Client: The target is coenzyme PQQ synthesis protein D (PqqD) from Bacillales: MTNVYLAEQQITQSPDSIVSDMNGEKVMFSIASGKYYNLGLIGGRIWELIATPTTARELVEKLLQEYNVSRTACEEQVDAFLRRLHQESLIEVRNLEAHR

The starting binder is: NELEKAKKFVLAYLKKKAEEAGPKLLQKPFDSGEMSVEAQLGLSIIIAAAAEKQKKEALKKSKDKKAVEKKYAKIGKKLKSRKEELLKIKEKLQ

Co-folded model of the target and the binder:
């Protein structure tokens, strides 16, 4: 149910993170939290895609084109991944439908 | 070299953690509390190299070099503080 809420919001990277690419997998340091994070391979791809404002729906569609995965699994796991990034203040989320 | 050794160690560590977590389309991002101190020390080397590369690139493009220097000085201080914290934790665990 909460998956639908994030599907329509615009998501971008928070500023001031340092990211390193290790053979396609990404690791990150957040200046705000002072913590290290492992984004992994597909999570690293999501990170690249949200360098510009992107919805979770758009992310799912792109990942379905690039990876052989079911839509249901992709939607569930993308949502969980984005929520974790949001909890860690690693992404910015804009709710375009909150005022309409 | 030291950077390549750190990358090899961290990649092997993260692969093992992924295997322990089981098969997933997306590995959930996990933070420092879910990583060993040794893995985090390896990450400190990796991220410091990435930060230095990004700083050099930013200085080439910037018209305000003092702002870039200030930004990356703040990053460097945070990385140093985190590394010192990790070394203290490692000492306690021994």
């Amino acid at each position: 149910m909460t998956n639908v809420y994030l599907a329509e919001q615009q998501i971008t990277q928070s500023p001031d993170s340092i990211v390193s690419d290790m053979n396609g997998e990404k690791v990150m340091f957040s200046i705000a939290s002072g913590k290290y994070y492992n984004l992994g391979l597909i999570g690293g791809r999501i990170w690249e895609l949200i360098a510009t404002p992107t919805t979770a729906r758009e992310l799912v569609e792109k990942l379905l084109q690039e990876y052989n995965v079911s839509r249901t699994a992709c939607e569930e796991q993308v949502d969980a991944f984005l929520r974790r990034l949001h909890q860690e203040s690693l992404i910015e989320v804009r709710n375009l439908e909150a005022h309409r | 070299n030291e950077l390549e050794k750190a990358k090899k160690f961290v990649l092997a560590y993260l692969k093992k953690k992924a295997e322990e977590a089981g098969p997933k389309l997306l590995q959930k991002p996990f933070d420092s509390g879910e990583m060993s101190v040794e893995a985090q020390l390896g990450l400190s080397i990796i991220i410091a190299a990435a930060a230095e590369k990004q700083k050099k690139e930013a200085l080439k493009k910037s018209k305000d070099k003092k702002a870039v220097e200030k930004k990356y000085a703040k990053i460097g201080k945070k990385l140093k503080s985190r590394k010192e914290e990790l070394l203290k934790i490692k000492e306690k665990l021994q």

Consultant: All structures and binding effects discussed here are computed predictions rather than measurements.

Client: The first step makes L26I and R82K. Binder Leu26 sits in a loop against the target's Ile42, Ile46, Gln77 and Val78, while Arg82, in helix 3, lies on the target's Phe29 and Tyr36. What happens?

Consultant: The pair is predicted to be beneficial and becomes the current lead. Ile26 keeps those neighbours and adds the target's Phe81, perhaps fitting this hydrophobic patch better. Lys82 keeps both aromatic contacts and hydrogen-bonds to the target's Gly34 backbone. Either mutation could be responsible.

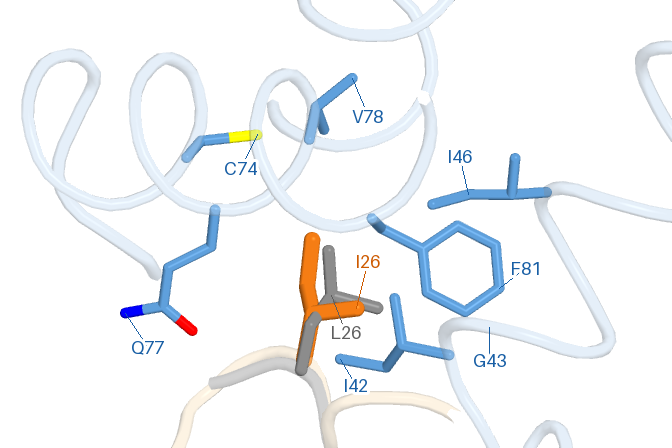
L26I near Ile42, Val78 and Phe81, with the old side chain gray, the new one orange and target residues blue. Throughout, dashed lines are the polar contacts of just the one model drawn; only those that persist from model to model count as bonds in the text.

Client: Next come L25F, F30Q and G33P in the loop. Leu25 touches the target's Ile42, Val69 and Cys74, Phe30 meets its Asn38, and Gly33 has no lasting partner.

Consultant: They are predicted to be neutral, so the lead stands. Phe25 additionally reaches the target's Tyr67, and Pro33 its Lys35. Gln30 loses the packing against Asn38 but keeps a backbone-to-backbone hydrogen bond. Gains and losses may cancel.

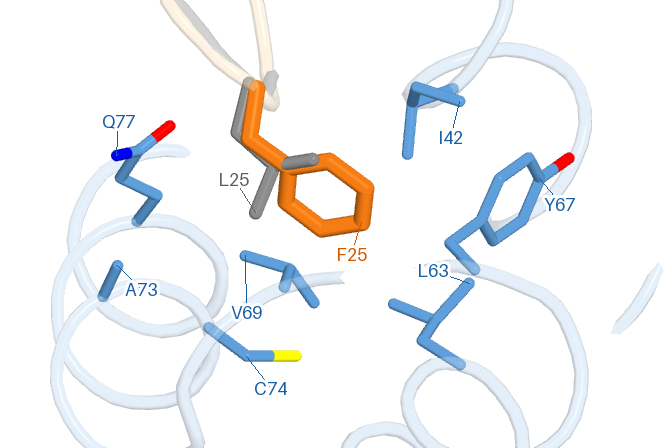
L25F beside the target's Ile42, Tyr67, Val69 and Cys74.

Client: What about D31Q, I47L and A50L? Asp31 forms salt bridges with the target's Lys35 and Arg84. In helix 2, Ile47 contacts the target's Ile18, Val27, Met28, Phe29 and Tyr36, and Ala50 its Ser20.

Consultant: The modelled interaction gets much weaker. Gln31 loses the salt bridges, and Leu47 gives up Val27, Met28 and Phe29, although Leu50 adds Ile18. Poorer packing on the target's strands is a plausible cause, but lost charge pairing may contribute.

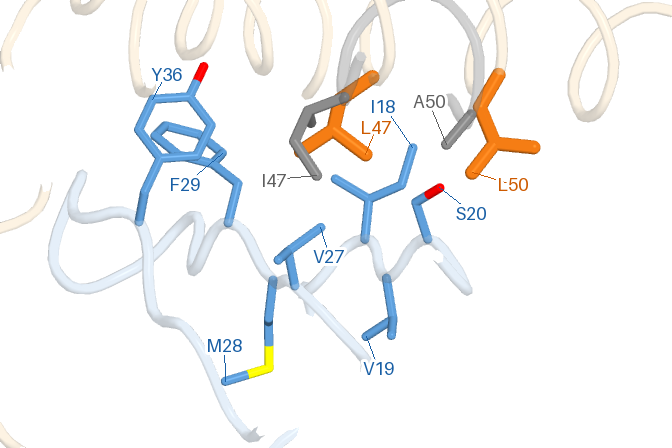
I47L and A50L against the target's Ile18, Ser20, Val27 and Phe29.

Client: And E34L with Y72A? Glu34 only grazes the target's Arg84, and Tyr72 its Ile18.

Consultant: The ranking hardly moves, and the lead stays. Neither replacement holds a contact, suggesting that both positions are peripheral.

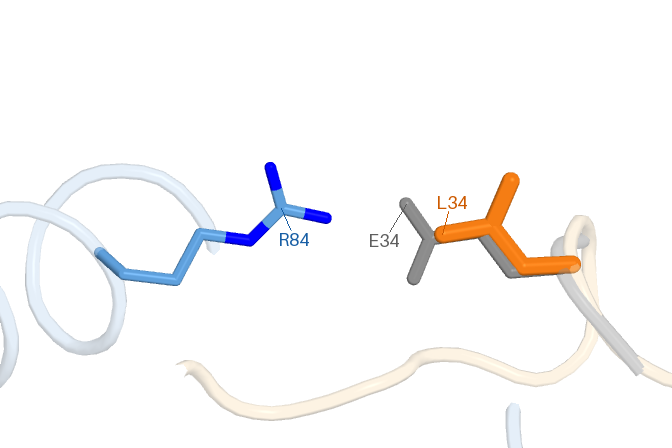
E34L near the target's Arg84.

Client: The next step combines K7R, S32D and M35K. Lys7, in helix 1, brushes the target's Met22, Ser32 hydrogen-bonds to its Tyr36 backbone, and Met35 rests on its Tyr37.

Consultant: The effect is predicted to be neutral, so none is kept. Arg7 stays marginal, while Asp32 and Lys35 of the binder lose their contacts. New packing by binder Leu11 and Leu14, against the target's Asn23 and Met22, may compensate.

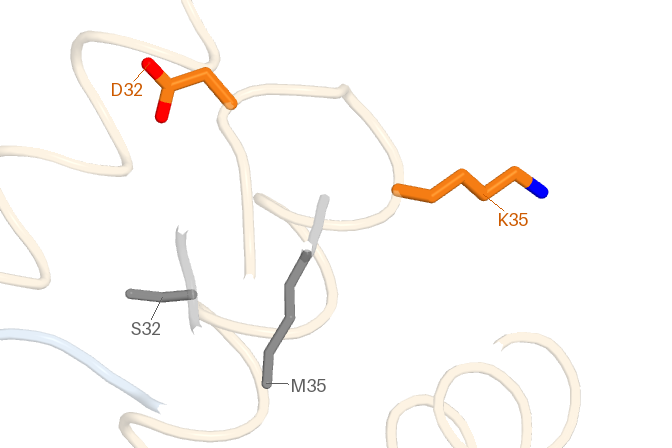
S32D and M35K, with the old binder overlaid on the new pose and no target residue close enough to show.

Client: How do A50Y and I75M fare? Ala50 faces the target's Ser20, and Ile75, in helix 3, touches its Ile18 and Ile31.

Consultant: This design ranks far worse. Tyr50 adds the target's Val19 and a hydrogen bond to its Asp21 backbone, and Met75 adds its Asp16, so the contacts don't readily explain the drop. An aromatic ring may be too bulky at position 50.

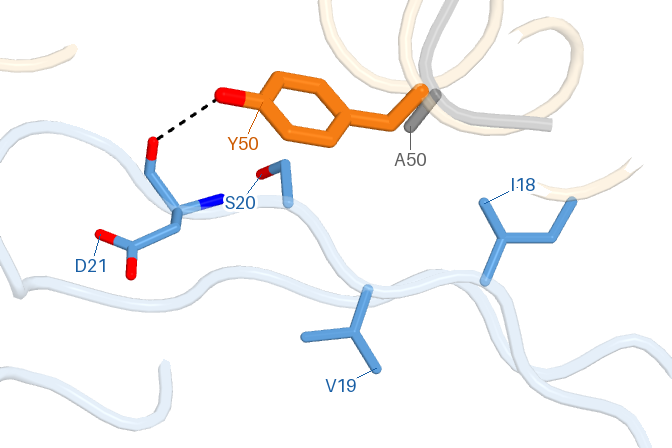
A50Y beside the target's Val19, Ser20 and Asp21.

Client: Now I26L and A50I. Ile26 occupies the target's patch around Ile42, Val78 and Phe81, and Ala50 again starts against its Ser20.

Consultant: Predicted binding is essentially unchanged, as is the lead. Leu26 only skims the target's Gln77, while Ile50 adds its Ile18 and helix 1 gains contacts, possibly offsetting that loss. Position 50 can apparently hold more than alanine.

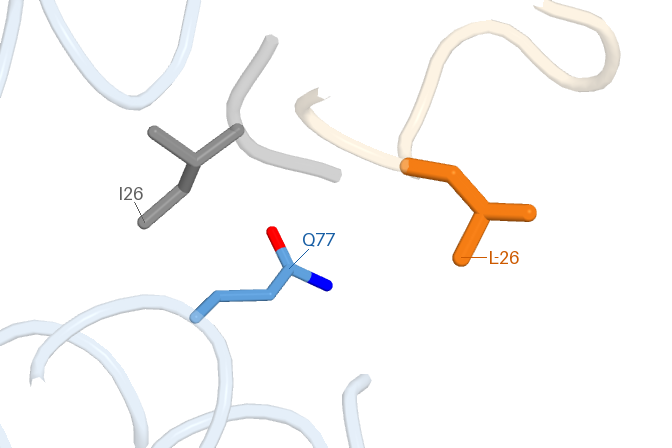
I26L near the target's Gln77, with the old binder overlaid on the new pose.

Client: What of L25I and D31M? Leu25 lies against the target's Ile42, Val69 and Cys74. Asp31 pairs with its Lys35 and Arg84 but also sits near its negatively charged Glu88.

Consultant: These are predicted to be neutral and are left behind. Ile25 shifts to the target's Val69, Ala73 and Gln77, and Met31 lies along Tyr37 and Glu88. The salt bridges seem dispensable, perhaps because removing aspartate also relieves repulsion.

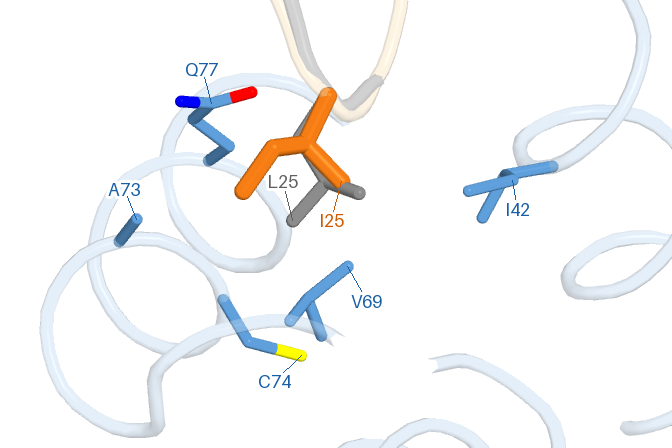
L25I among the target's Ile42, Val69, Ala73 and Gln77.

Client: Then Q27T, P29K and S44K. Pro29 nestles against the target's Phe81 and Arg84. Gln27 lightly touches the region around its Asn38, and Ser44 its Tyr36.

Consultant: This is expected to be a much weaker binder. Thr27 and Lys44 remain marginal, but Lys29 leaves Phe81 and Arg84, and binder Asp31 and Met35 lose the target's Tyr37. Proline's rigid ring may shape this loop, though its role isn't isolated.

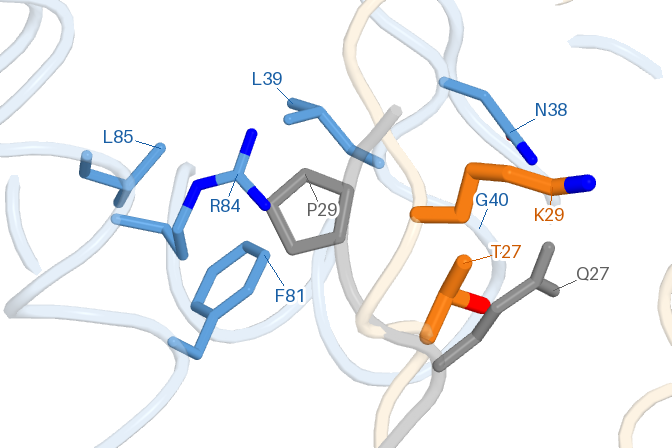
P29K and Q27T near the target's Asn38, Phe81 and Arg84.

Client: Next are L25F, K28R and F30Q. Leu25 meets the target's Ile42, Val69 and Cys74, Lys28 sits near its likewise positive Arg84, and Phe30 lies against its Asn38.

Consultant: Together they are predicted to strengthen binding, and this becomes the current lead. Phe25 adds the target's Tyr67, Gln30 keeps the backbone bond to Asn38, and Arg28 still faces Arg84. L25F and F30Q were neutral alongside G33P, so either Arg28 helps or Pro33 hid a benefit. The contacts don't settle which.

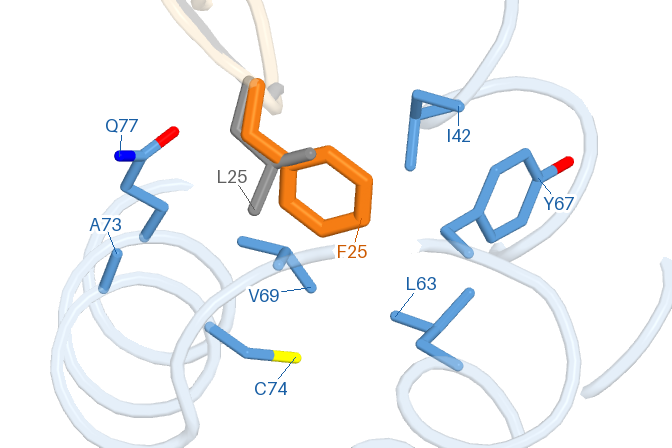
L25F with the target's Ile42, Leu63, Tyr67, Val69 and Cys74.

Client: What do F25S and Y72L do? Phe25 contacts the target's Ile42, Tyr67, Val69 and Cys74, whereas Tyr72 scarcely reaches its Ile18.

Consultant: They are predicted to be strongly deleterious. Neither new residue holds a contact, and binder Ile26 loses the target's Val78. Since Tyr72 was expendable earlier, the likelier cause is that small, polar serine leaves a hydrophobic patch uncovered.

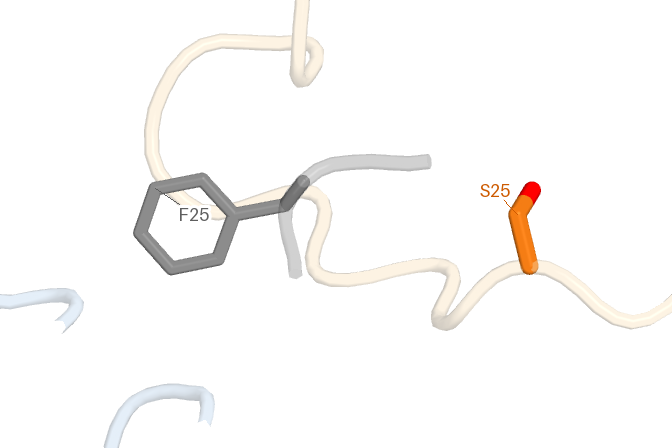
F25S, with the old binder overlaid on the new pose and no target residue close enough to show.

Client: And S44L with K82Y? Ser44 just brushes the target's Tyr36, while Lys82 lies across its Phe29 and Tyr36.

Consultant: The design ranks much worse. Leu44 now meets Tyr36, Tyr82 trades it for the target's Gly34, and the binder loop loses contacts with the target's Lys35 and Tyr37. Added bulk around Tyr36 may displace the loop.

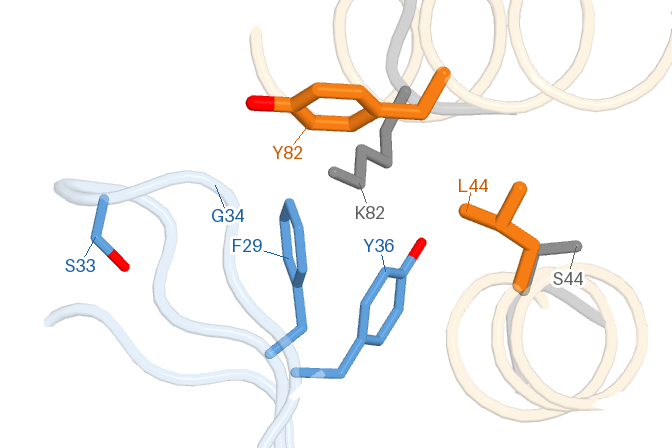
K82Y and S44L around the target's Phe29, Gly34 and Tyr36.

Client: Now R28D, L79M and K82V. Arg28 is near the target's Arg84, Leu79 touches its Phe29, and Lys82 both Phe29 and Tyr36.

Consultant: The modelled interaction is about as strong, and the lead remains. Asp28 removes the like-charge pairing without gaining a partner, and Met79 keeps Phe29. Val82 touches Phe29 and the target's Gly34, as tyrosine did, so that switch alone probably doesn't explain the previous drop.

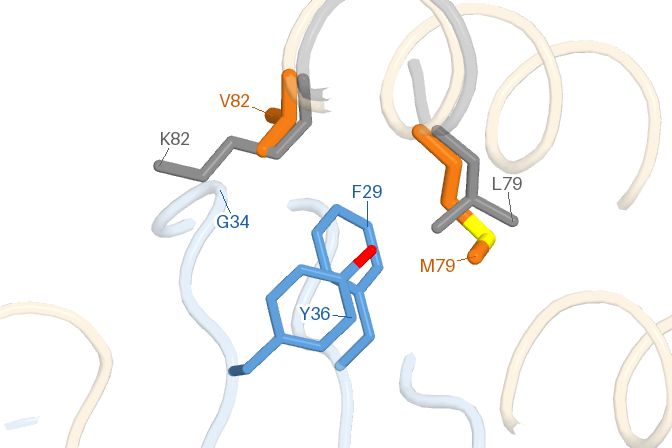
K82V and L79M near the target's Phe29, Gly34 and Tyr36.

Client: How about R28T and Q54D? Arg28 neighbours the target's Arg84, and Gln54, in helix 2, leans on its Ile18.

Consultant: The pair is predicted to be neutral and isn't adopted. Thr28 and Asp54 only graze those same residues. Position 28 seems not to need a positive charge.

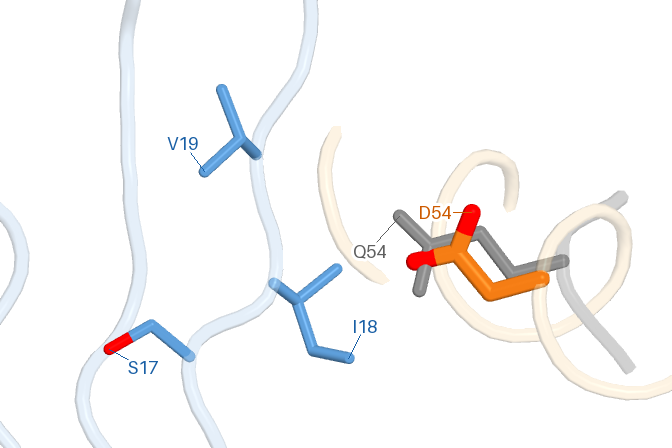
Q54D beside the target's Ser17, Ile18 and Val19.

Client: Then L43M and Q54V. Leu43, in helix 2, covers the target's Val27 and Tyr36, and Gln54 touches its Ile18.

Consultant: The ranking is level, so the lead carries on. Met43 preserves both contacts, as suits a similarly sized hydrophobic residue. Val54 loses Ile18, suggesting that this contact matters little.

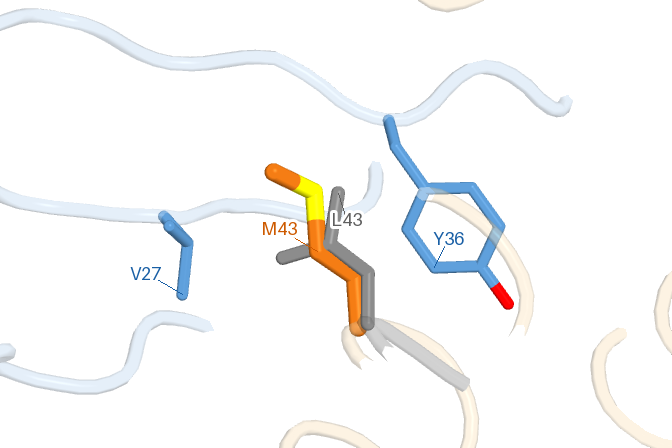
L43M against the target's Val27 and Tyr36.

Client: What about A51L and I75P? Both old residues touch the target's Ile18, and Ile75 also meets its Ile31.

Consultant: No real change in binding is predicted, and neither is kept. Leu51 retains Ile18, while Pro75 holds only Ile31. Binder Leu79 now reaches Ile18, which may make up the difference.

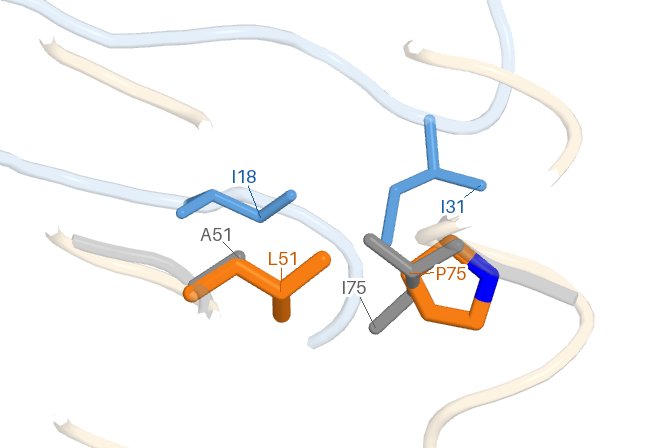
I75P and A51L near the target's Ile18 and Ile31.

Client: Next, K7R, D31Y and M35A. Lys7 skims the target's Met22. Asp31 forms a salt bridge with its Lys35, and both Asp31 and Met35 contact its Tyr37.

Consultant: These are predicted to weaken binding. Arg7 gains packing with Met22 and a hydrogen bond to the target's Asp21 backbone. Tyr31 touches Lys35 without a salt bridge, and neither it nor Ala35 holds Tyr37. That loss may matter, although an earlier neutral step also lost both Tyr37 contacts.

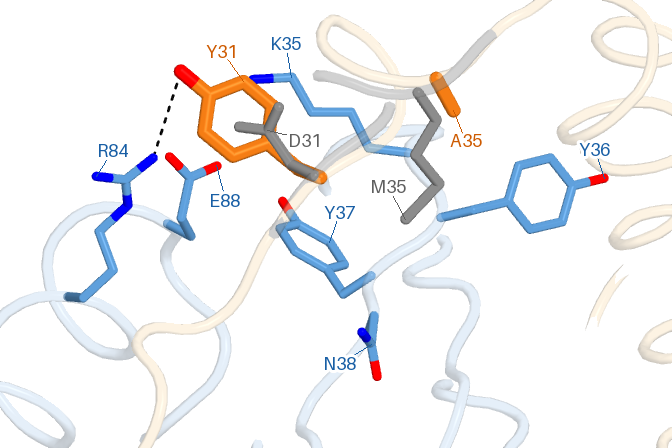
D31Y and M35A near the target's Lys35, Tyr37 and Arg84.

Client: And F25Q with I46T? Phe25 sits among the target's Ile42, Tyr67, Val69 and Cys74, and binder Ile46 touches the target's Met22.

Consultant: The modelled interaction gets weaker. Thr46 keeps Met22, but Gln25 abandons the hydrophobic patch and only hydrogen-bonds to the target's Gln77. As with serine, a polar side chain seems a poor substitute here.

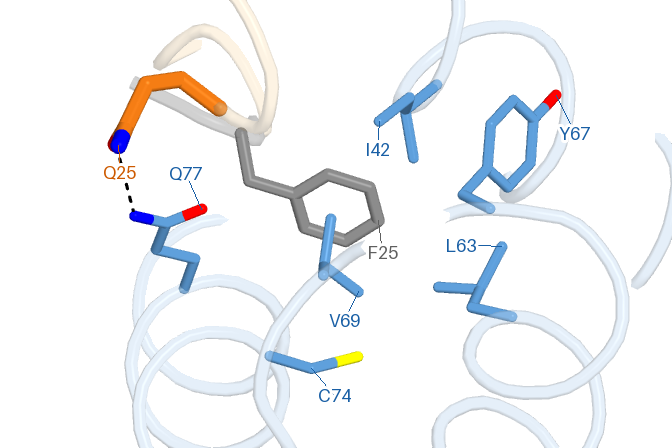
F25Q near the target's Ile42, Tyr67, Val69 and Gln77.

Client: What happens with I26L and I47P? Ile26 fills the target's patch around Ile42, Val78 and Phe81, and Ile47 spans its Ile18, Val27, Met28, Phe29 and Tyr36.

Consultant: A far weaker binder is expected. Leu26 keeps every contact this time, while Pro47 loses Val27 and Met28. Proline is the likelier culprit, since it offers less surface and can distort helix 2.

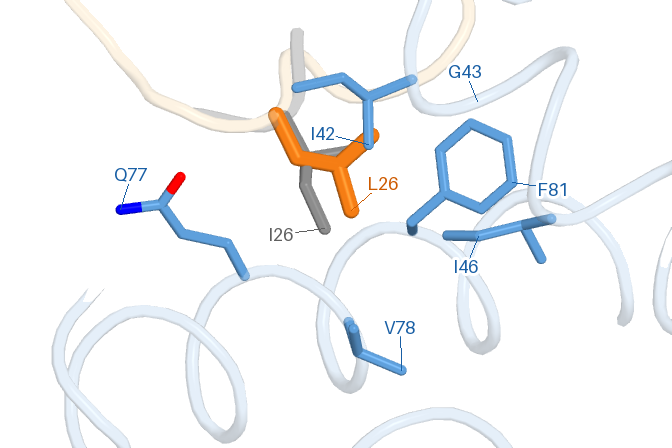
I26L among the target's Ile42, Ile46, Val78 and Phe81.

Client: Which design is best overall, and what does this target want?

Consultant: The best carries L25F, L26I, K28R, F30Q and R82K. It ranks better than the start, with a confidently predicted interface: NELEKAKKFVLAYLKKKAEEAGPKFIQRPQDSGEMSVEAQLGLSIIIAAAAEKQKKEALKKSKDKKAVEKKYAKIGKKLKSKKEELLKIKEKLQ

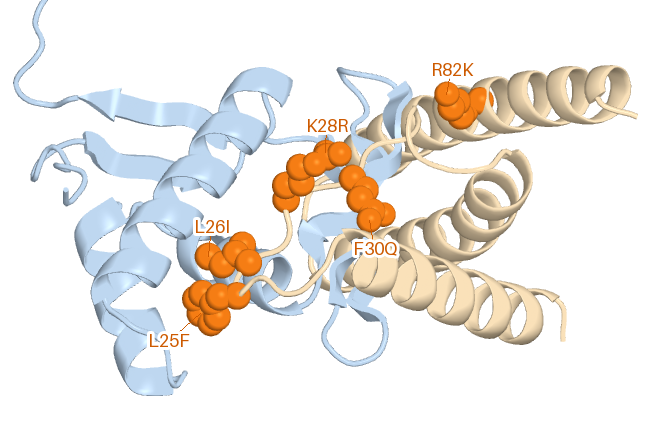
The final complex, with the target pale blue, the binder pale orange and side chains changed from the start as orange spheres.

Consultant: The predictions favor hydrophobic side chains on two target surfaces. On the helical side, binder Phe25 and Ile26 cover the patch running from Tyr67 and Val69 through Ile42 to Phe81, with Pro29 alongside. On the strands, binder Ile47 spans Ile18, Val27, Phe29 and Tyr36, supported by leucine or methionine at 43 and 79, and lysine at 82. Between these surfaces, binder residues 30 and 32 make backbone hydrogen bonds with the target's Asn38 and Tyr36. Binder positions 28, 34, 54 and 72 appear tolerant.

The predictions disfavor polar residues at 25 and replacing Ile47 or Pro29. They also suggest caution with larger residues at 44 and tyrosine at 31, 50 or 82. All these warnings are inferred from mutations made in combination.